A nanobody against a DJ-1/PfpI family protein, edit by edit

The surface this nanobody covers is a patch of short helices and loops on a DJ-1/PfpI family protein from Enterobacterales. It mixes alanines and other nonpolar residues with a few charged side chains. Every structure and outcome here is a computational prediction, and none has been tested experimentally.

The target sequence: FRSLFDAVVLPGGPQGSANLAANPAVIAFVARHDAAGKLICPICSAAARVLGAHGLLKGRRYVCSGDLWKAVPEGVYVDAPVVEDGNLISGKGLGHVFDFALTLSARLLGDDVPVREQAEHIYYSW

The starting nanobody: DVQLQESGGGLVQAGGSLRLSCAASGSILYAFVMGWWRQAPGKEREFVARILYSGNTKLADSVKGRFTISIDSAENTLALQMNRLKPEDTAVYYCFAIDESEYWGQGTQVTVSS

Structure prediction before any mutation:
């Protein structure tokens, strides 16, 4: 009836993330994809501000920007550029956006080789 | 830059009530999380209560049913209503907020005499 996407990417930004977190339709959309095992990919503050604010990080490994992790003790914070835990792929912030995007692409393709070729093509070490 | 200032501390007899307030410079009222920690003499700082901007609240088990955390939108302040106080509630109470960065107040002393 409703098709599901292969991945849901949540952009960062404090105001943008707050707006998304305040919208029940957005939270329901994210929750449906998460329950179906689709990739959930927050970057920067979005892991905490959107997922954490609605109990979606409980027991899961993740990363987010700044000190926001201190408000989500039910999650397992891992301070790394990108953190994968099952269908959750989180990125710390804008300075790691290439690592985040390349990791997401590799998961979508199920193959690292074309992604490493793309990284080499843009002179990025991945 | 955010500065937090607590008020409302003092001396109260066991069984009494106090209301702590935390005023913030700037627009901290809508921070991702605001809350309270406390530190008793010779003990580690311990969590008391917090409220997320979604409205979700959490209180430590030791204060559940006695303390209430809220935001006073008219005063633009965070409040902690503390009822049925016990001597073991004696501590310095710190307001905190997190919105990308962590911010702490200087603390206010609460002393509960038996």
């Amino acid at each position: 009836f409703r098709s599901l996407f292969d991945a849901v990417v949540l952009p960062g930004g404090p105001q943008g993330s707050a707006n998304l977190a305040a919208n029940p339709a957005v939270i329901a959309f994210v929750a449906r994809h998460d329950a179906a095992g689709k990739l959930i990919c927050p970057i920067c503050s979005a892991a905490a501000r959107v997922l954490g604010a609605h109990g979606l990080l409980k027991g899961r490994r993740y990363v987010c920007s700044g000190d926001l992790w201190k408000a989500v003790p039910e999650g397992v914070y891992v301070d790394a550029p990108v953190v994968e835990d099952g269908n959750l792929i989180s990125g710390k912030g804008l300075g790691h956006v290439f690592d985040f995007a390349l990791t997401l692409s590799a998961r979508l393709l199920g193959d690292d080789v074309p992604v490493r070729e793309q990284a080499e093509h843009i002179y990025y070490s991945w | 830059d955010v500065q937090l200032q607590e008020s409302g501390g003092g001396l109260v007899q066991a069984g009494g009530s106090l209301r702590l307030s935390c005023a913030a410079s700037g627009s901290i009222l809508y921070a991702f999380v605001m809350g309270w920690w406390r530190q008793a003499p010779g003990k580690e700082r311990e969590f008391v209560a917090r409220i997320l901007y979604s409205g979700n609240t959490k209180l430590a088990d030791s204060v559940k049913g006695r303390f209430t955390i809220s935001i006073d939108s008219a005063e633009n302040t965070l409040a902690l209503q503390m009822n049925r106080l016990k001597p073991e509630d004696t501590a310095v109470y710190y307001c905190f907020a997190i919105d990308e960065s962590e911010y702490w107040g200087q603390g206010t002393q609460v002393t509960v005499s038996s």

Numbering is sequential along each chain, with no antibody scheme applied. At the start, the binder's Phe32, in the CDR1 loop, nestles among the target's Ala48, Arg49, Ala53, Leu68, Ala71 and Val72. Tyr53 in CDR2 lies against the target's Ala18 and Arg49, while CDR3 reaches Arg49 and the stretch from Ser65 to Lys70. Each mutant is built on the running best and compared with it, and all edits are in the binder.

Once S54R is in the sequence, affinity is predicted to be lower. Ser54 in CDR2 only grazes the target's Ala53, and with arginine there the binder has no reliable pose. A long, charged side chain may be hard to fit beside this small nonpolar residue.

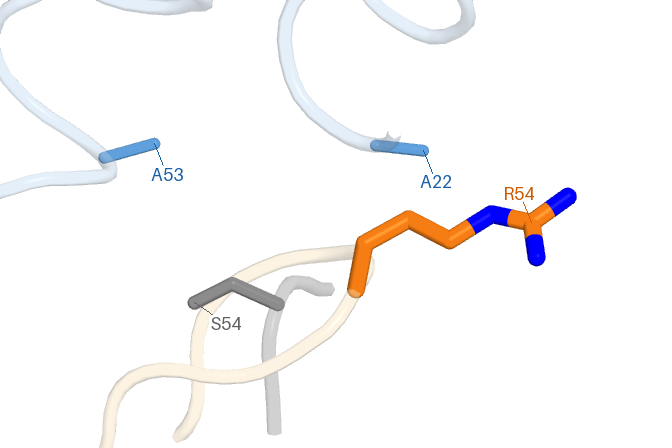
S54R near the target's Ala22 and Ala53, with the old side chain in gray, the new one in orange and target residues in blue. Dashes in these pictures mark polar contacts in a single prediction; only those that persist from model to model count as bonds in the text.

Introduced into the running best, Y53Q/D99H/E102F produces a predicted loss in binding. It removes the Tyr53 ring along with the salt bridges from Asp99 to the target's Arg49 and from Glu102 to its Lys70. No dependable pose emerges, and any of the edits could be responsible.

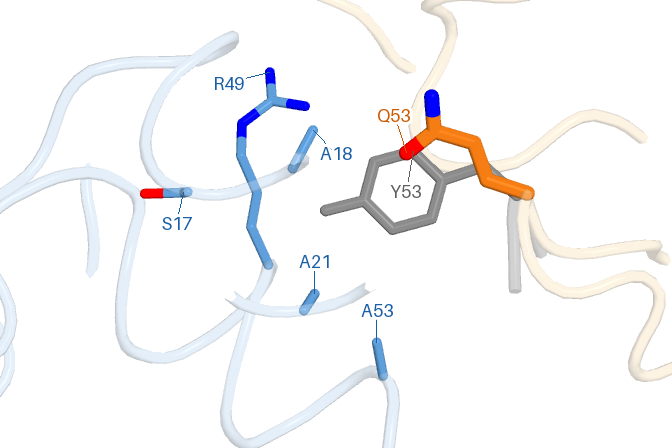
Y53Q, with the mutant laid onto the earlier pose, near the target's Ala18 and Arg49.

D99E/E100D/E102L renders the binder less potent in the prediction. Asp99 and Glu100 both pair with the target's Arg49, and swapping them keeps their charges but changes their reach. Leucine, meanwhile, cannot replace Glu102's salt bridge. The placement becomes uncertain, so these effects cannot be separated.

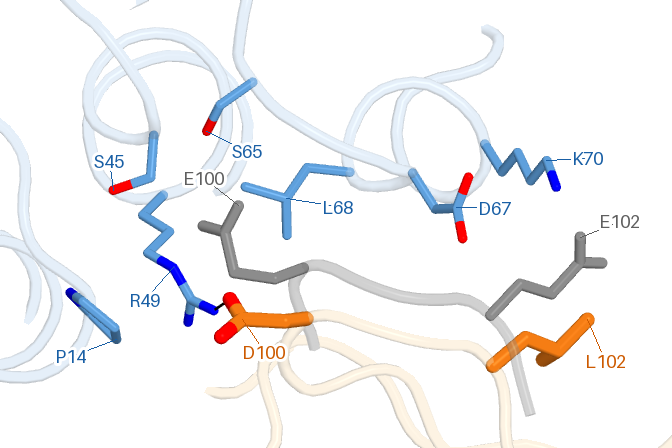
E100D/E102L among target residues including Arg49, Ser65, Asp67 and Lys70.

Consider E102Y. Relative to the running best, predicted affinity is lowered, and no convincing pose remains. Glu102 sits awkwardly near the target's like-charged Asp67 but pairs with Lys70. This edit in isolation suggests that the pairing is worth more than the repulsion costs, or that a ring fits poorly here.

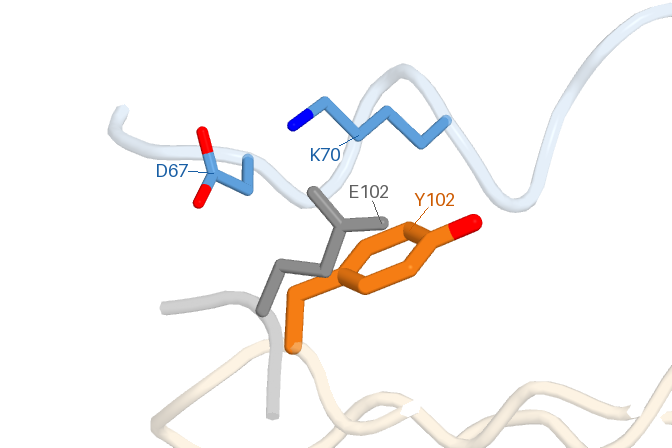
E102Y beside the target's Asp67 and Lys70.

Versus the running best, the Y53S mutant is predicted to be the weaker binder. Tyr53 rests on the target's Ala18 and Arg49 and hydrogen-bonds to the Arg49 backbone. Serine is probably too short to do either job, and the mutant cannot be placed with confidence.

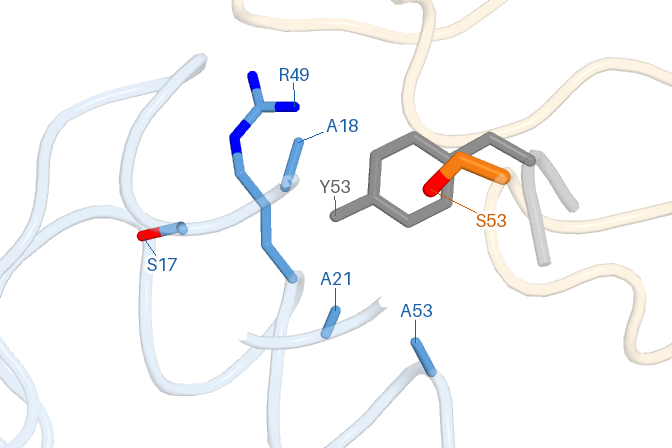
Y53S near the target's Ala18, Ala21 and Arg49.

The binder with S101Y is a stronger predicted hit and becomes the running best. Ser101 in CDR3 hardly reaches the target's Asp67, whereas tyrosine lies against both Gly66 and Asp67. Glycine leaves the loop backbone exposed, which plausibly gives a flat ring somewhere to rest.

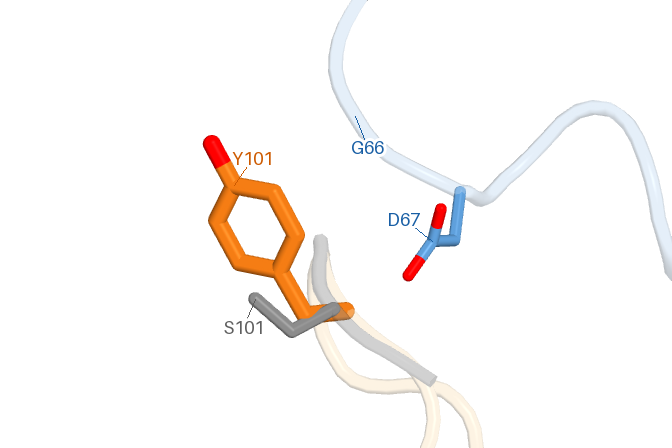
S101Y beside the target's Gly66 and Asp67.

With I98V in the sequence, affinity is expected to be far lower. Ile98 in CDR3 presses against the target's Asp67, Leu68 and Lys70. Valine is only one carbon smaller, yet the mutant has no trustworthy pose, which hints that a close fit matters here.

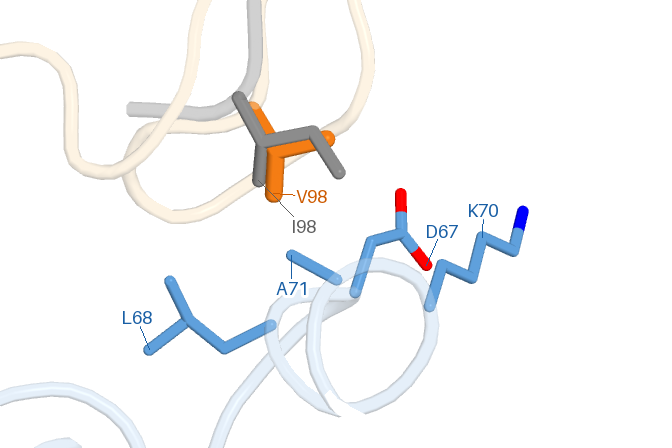
I98V near the target's Asp67, Leu68, Lys70 and Ala71.

Introduced into the running best, Y53K produces a large predicted loss in binding. The tyrosine, which now also touches the target's Ala21, gives way to a flexible side chain, and the pose becomes unreliable. Lysine has length but no ring, and its positive charge may be unwelcome near the target's Arg49.

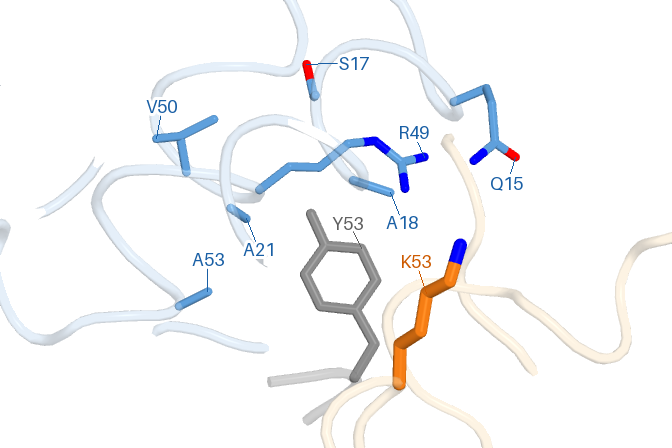
Y53K among target residues including Ala18, Ala21 and Arg49.

Y53L/Y101K/E102D renders the binder much less potent in the model. It takes away the rings lying on the target's Ala18 and Gly66 and shortens the acid that reaches Lys70. With no settled pose to inspect, the loss cannot be assigned to one edit.

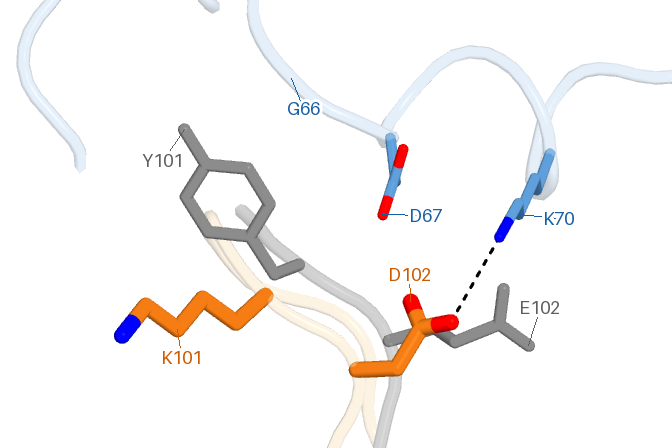
Y101K/E102D beside the target's Gly66, Asp67 and Lys70.

Consider L29F. Predicted affinity is raised, and this mutant becomes the running best. Neither leucine nor phenylalanine at this CDR1 position keeps steady contact with the target, so direct contacts do not explain the gain. Elsewhere, the binder's Glu102 no longer crowds the target's Asp67, which may reflect a small adjustment of the loops.

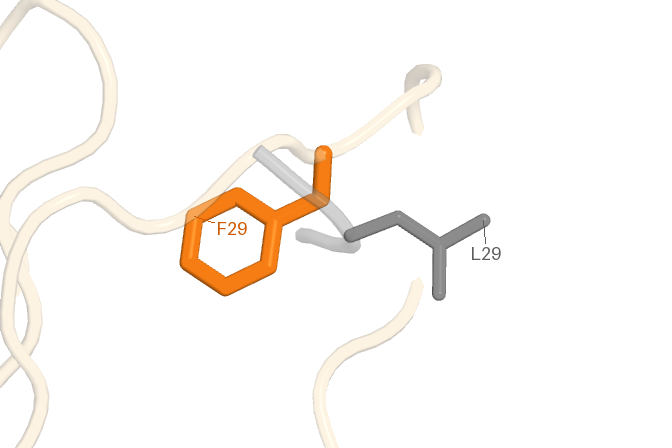
L29F, with the old binder laid onto the new pose and no target residue close enough to draw.

Versus the running best, F32L/Y53F/Y101K is predicted to be a far weaker binder. Leucine offers less surface to the hollow around the target's Leu68, phenylalanine lacks the hydroxyl of Tyr53, and lysine replaces the ring on the target's Gly66. No credible pose results, and the share of each edit is unknown.

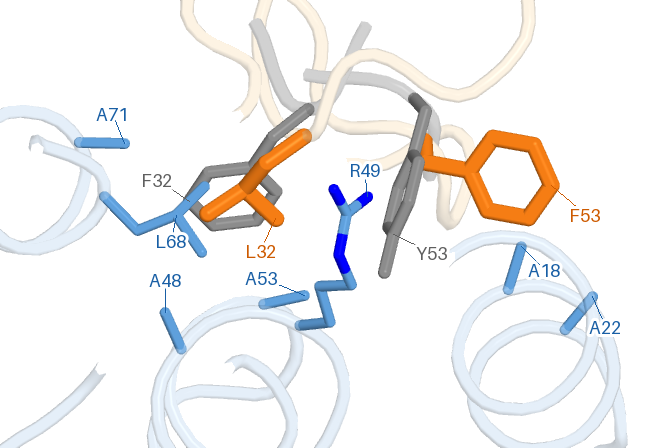
F32L/Y53F among target residues including Ala18, Arg49, Leu68 and Ala71.

The binder with I98V, now alongside Phe29, is a much weaker predicted hit. This time there is a pose, in which valine touches the target's Asp67 and Leu68 just as isoleucine does. The binder's Glu102 stops leaning on Asp67, but that seems little to account for so large a drop.

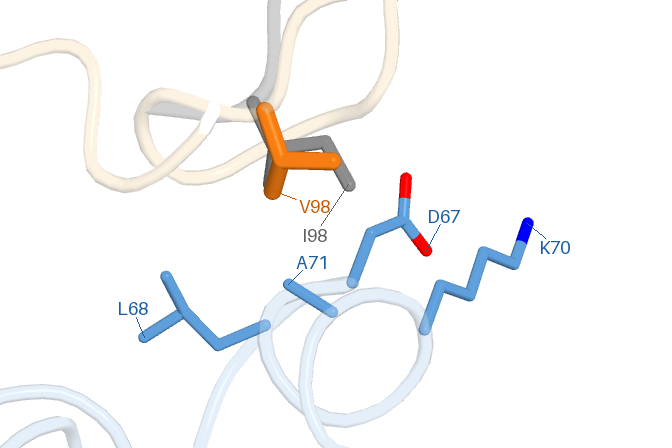
I98V beside the target's Asp67, Leu68, Lys70 and Ala71.

Once Y30D/Y53S/K58Y is in place, computed affinity is far lower. Tyr30 in CDR1 lies on the target's Pro14 and Gln15 and hydrogen-bonds to Gln15 and Arg49, but neither Asp30 nor Ser53 holds any steady contact. The binder shifts, bringing Tyr58 onto the target's Pro73 and Glu74 and its own Arg50 into a salt bridge with Glu74. Ile98 comes away from the target, and the new contacts apparently do not make up for the old.

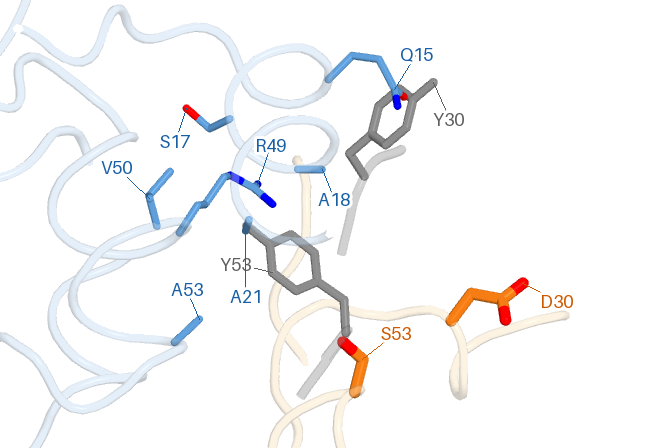
Y30D/Y53S near target residues including Gln15, Ala18, Ala21 and Arg49.

Introduced into the running best, Y30N/A31I/D99Y produces a predicted gain in binding, and the edits are carried forward. Asn30 keeps the hydrogen bonds to the target's Gln15 and Arg49 but gives up the packing on Pro14 and Gln15. Ala31 only brushes Arg49, and Ile31 makes no lasting contact. Tyr99 loses Asp99's salt bridge, keeps its backbone hydrogen bond to Arg49 and settles on Pro14.

Proline is a good partner for aromatic rings, so Tyr99 may be taking over from Tyr30, though no mutant isolates its contribution. Elsewhere, the binder's Ser54 gains a hydrogen bond to the backbone of the target's Ala53, and Glu102 is close to Asp67 again.

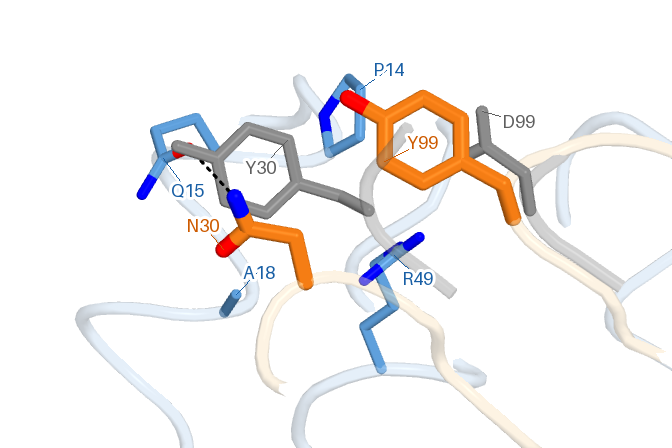
Y30N/D99Y near the target's Pro14, Gln15, Ala18 and Arg49.

E102S renders the binder less potent by prediction. Serine keeps the backbone hydrogen bond to the target's Asp67 and trades the charge repulsion for a further hydrogen bond, but it loses the salt bridge to Lys70. New contacts also form with the target's Ala71 and Pro73. Since even this small residue fares worse than glutamate, the salt bridge looks like the important feature.

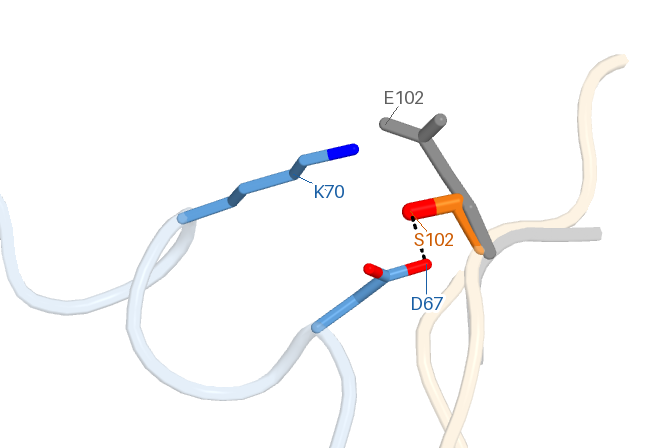
E102S beside the target's Asp67 and Lys70.

Consider I98V/Y101S/E102S. Relative to the running best, modelled affinity is sharply lowered. Val98 touches the target's Asp67, Leu68 and Lys70, but Ser101 scarcely meets the loop that tyrosine covers, and Ser102 offers hydrogen bonds in place of a salt bridge. Despite added contacts around the target's Lys70, Ala71 and Pro73, the binder's Asn30 loses its hydrogen bonds and Phe32 leaves Val72. Trimming CDR3 may loosen CDR1 as well.

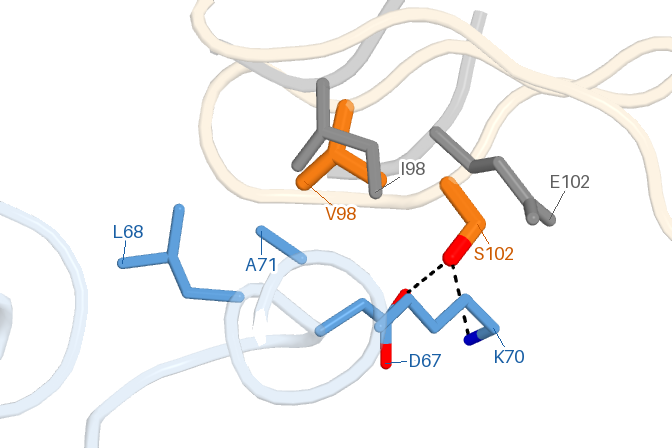
I98V/E102S near the target's Asp67, Leu68, Lys70 and Ala71.

Versus the running best, the Y53S mutant is expected to be a much weaker binder. Here the pose shows what is missing: serine makes no steady contact where tyrosine spans the target's Ala18, Ala21 and Arg49 and bonds to the Arg49 backbone. The improvements elsewhere do not seem to make this ring dispensable.

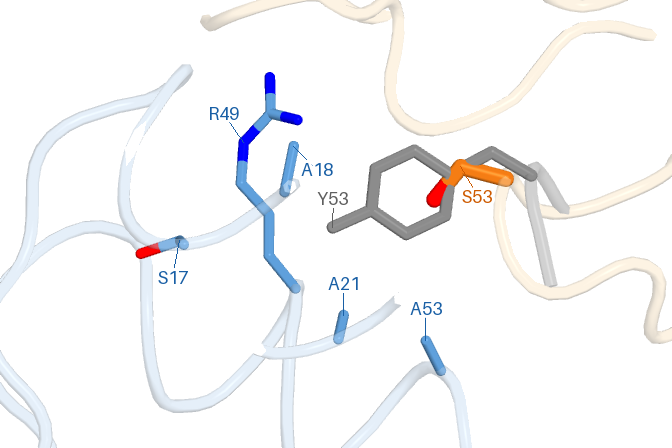
Y53S beside the target's Ala18, Ala21 and Arg49.

The binder with I98V is a weaker predicted hit than the running best. Both side chains touch the target's Asp67 and Leu68, so the contacts alone do not explain it. Isoleucine may simply fill the space better, which would fit valine's poorer showing in every background tried.

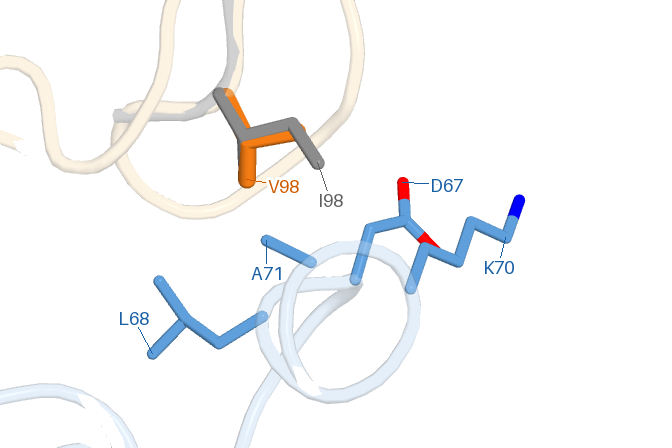
I98V next to the target's Asp67, Leu68, Lys70 and Ala71.

The best design overall carries L29F/Y30N/A31I/D99Y/S101Y. It is predicted to bind far better than the starting nanobody, with moderate confidence in its interface.

Its sequence: DVQLQESGGGLVQAGGSLRLSCAASGSIFNIFVMGWWRQAPGKEREFVARILYSGNTKLADSVKGRFTISIDSAENTLALQMNRLKPEDTAVYYCFAIYEYEYWGQGTQVTVSS

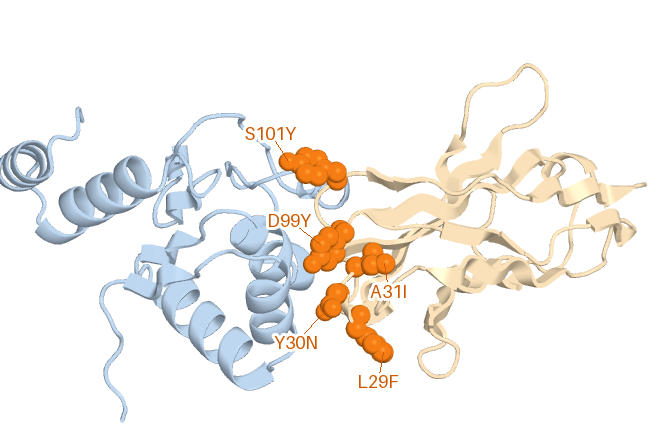
The final complex, with the target in pale blue, the binder in pale orange and side chains that differ from the start as orange spheres.

For this target, the predictions favor aromatic rings on the binder: Tyr53 across the target's Ala18, Ala21 and Arg49, and Tyr101 on its Gly66 and Asp67. Phe32 occupies the nonpolar hollow around the target's Leu68, though it is never edited alone. They also favor isoleucine at binder position 98 against Asp67 and Leu68, and glutamate at 102 to pair with Lys70. Asn30, bonded to the target's Gln15, and Tyr99, resting on its Pro14, are supported only as a package with Ile31. Phe29 is favored without steady contact with the target.

The predictions argue against serine or lysine at binder position 53, arginine at 54, valine at 98, and tyrosine or serine at 102. They also discourage giving up these central contacts for new ones toward the target's Pro73 and Glu74.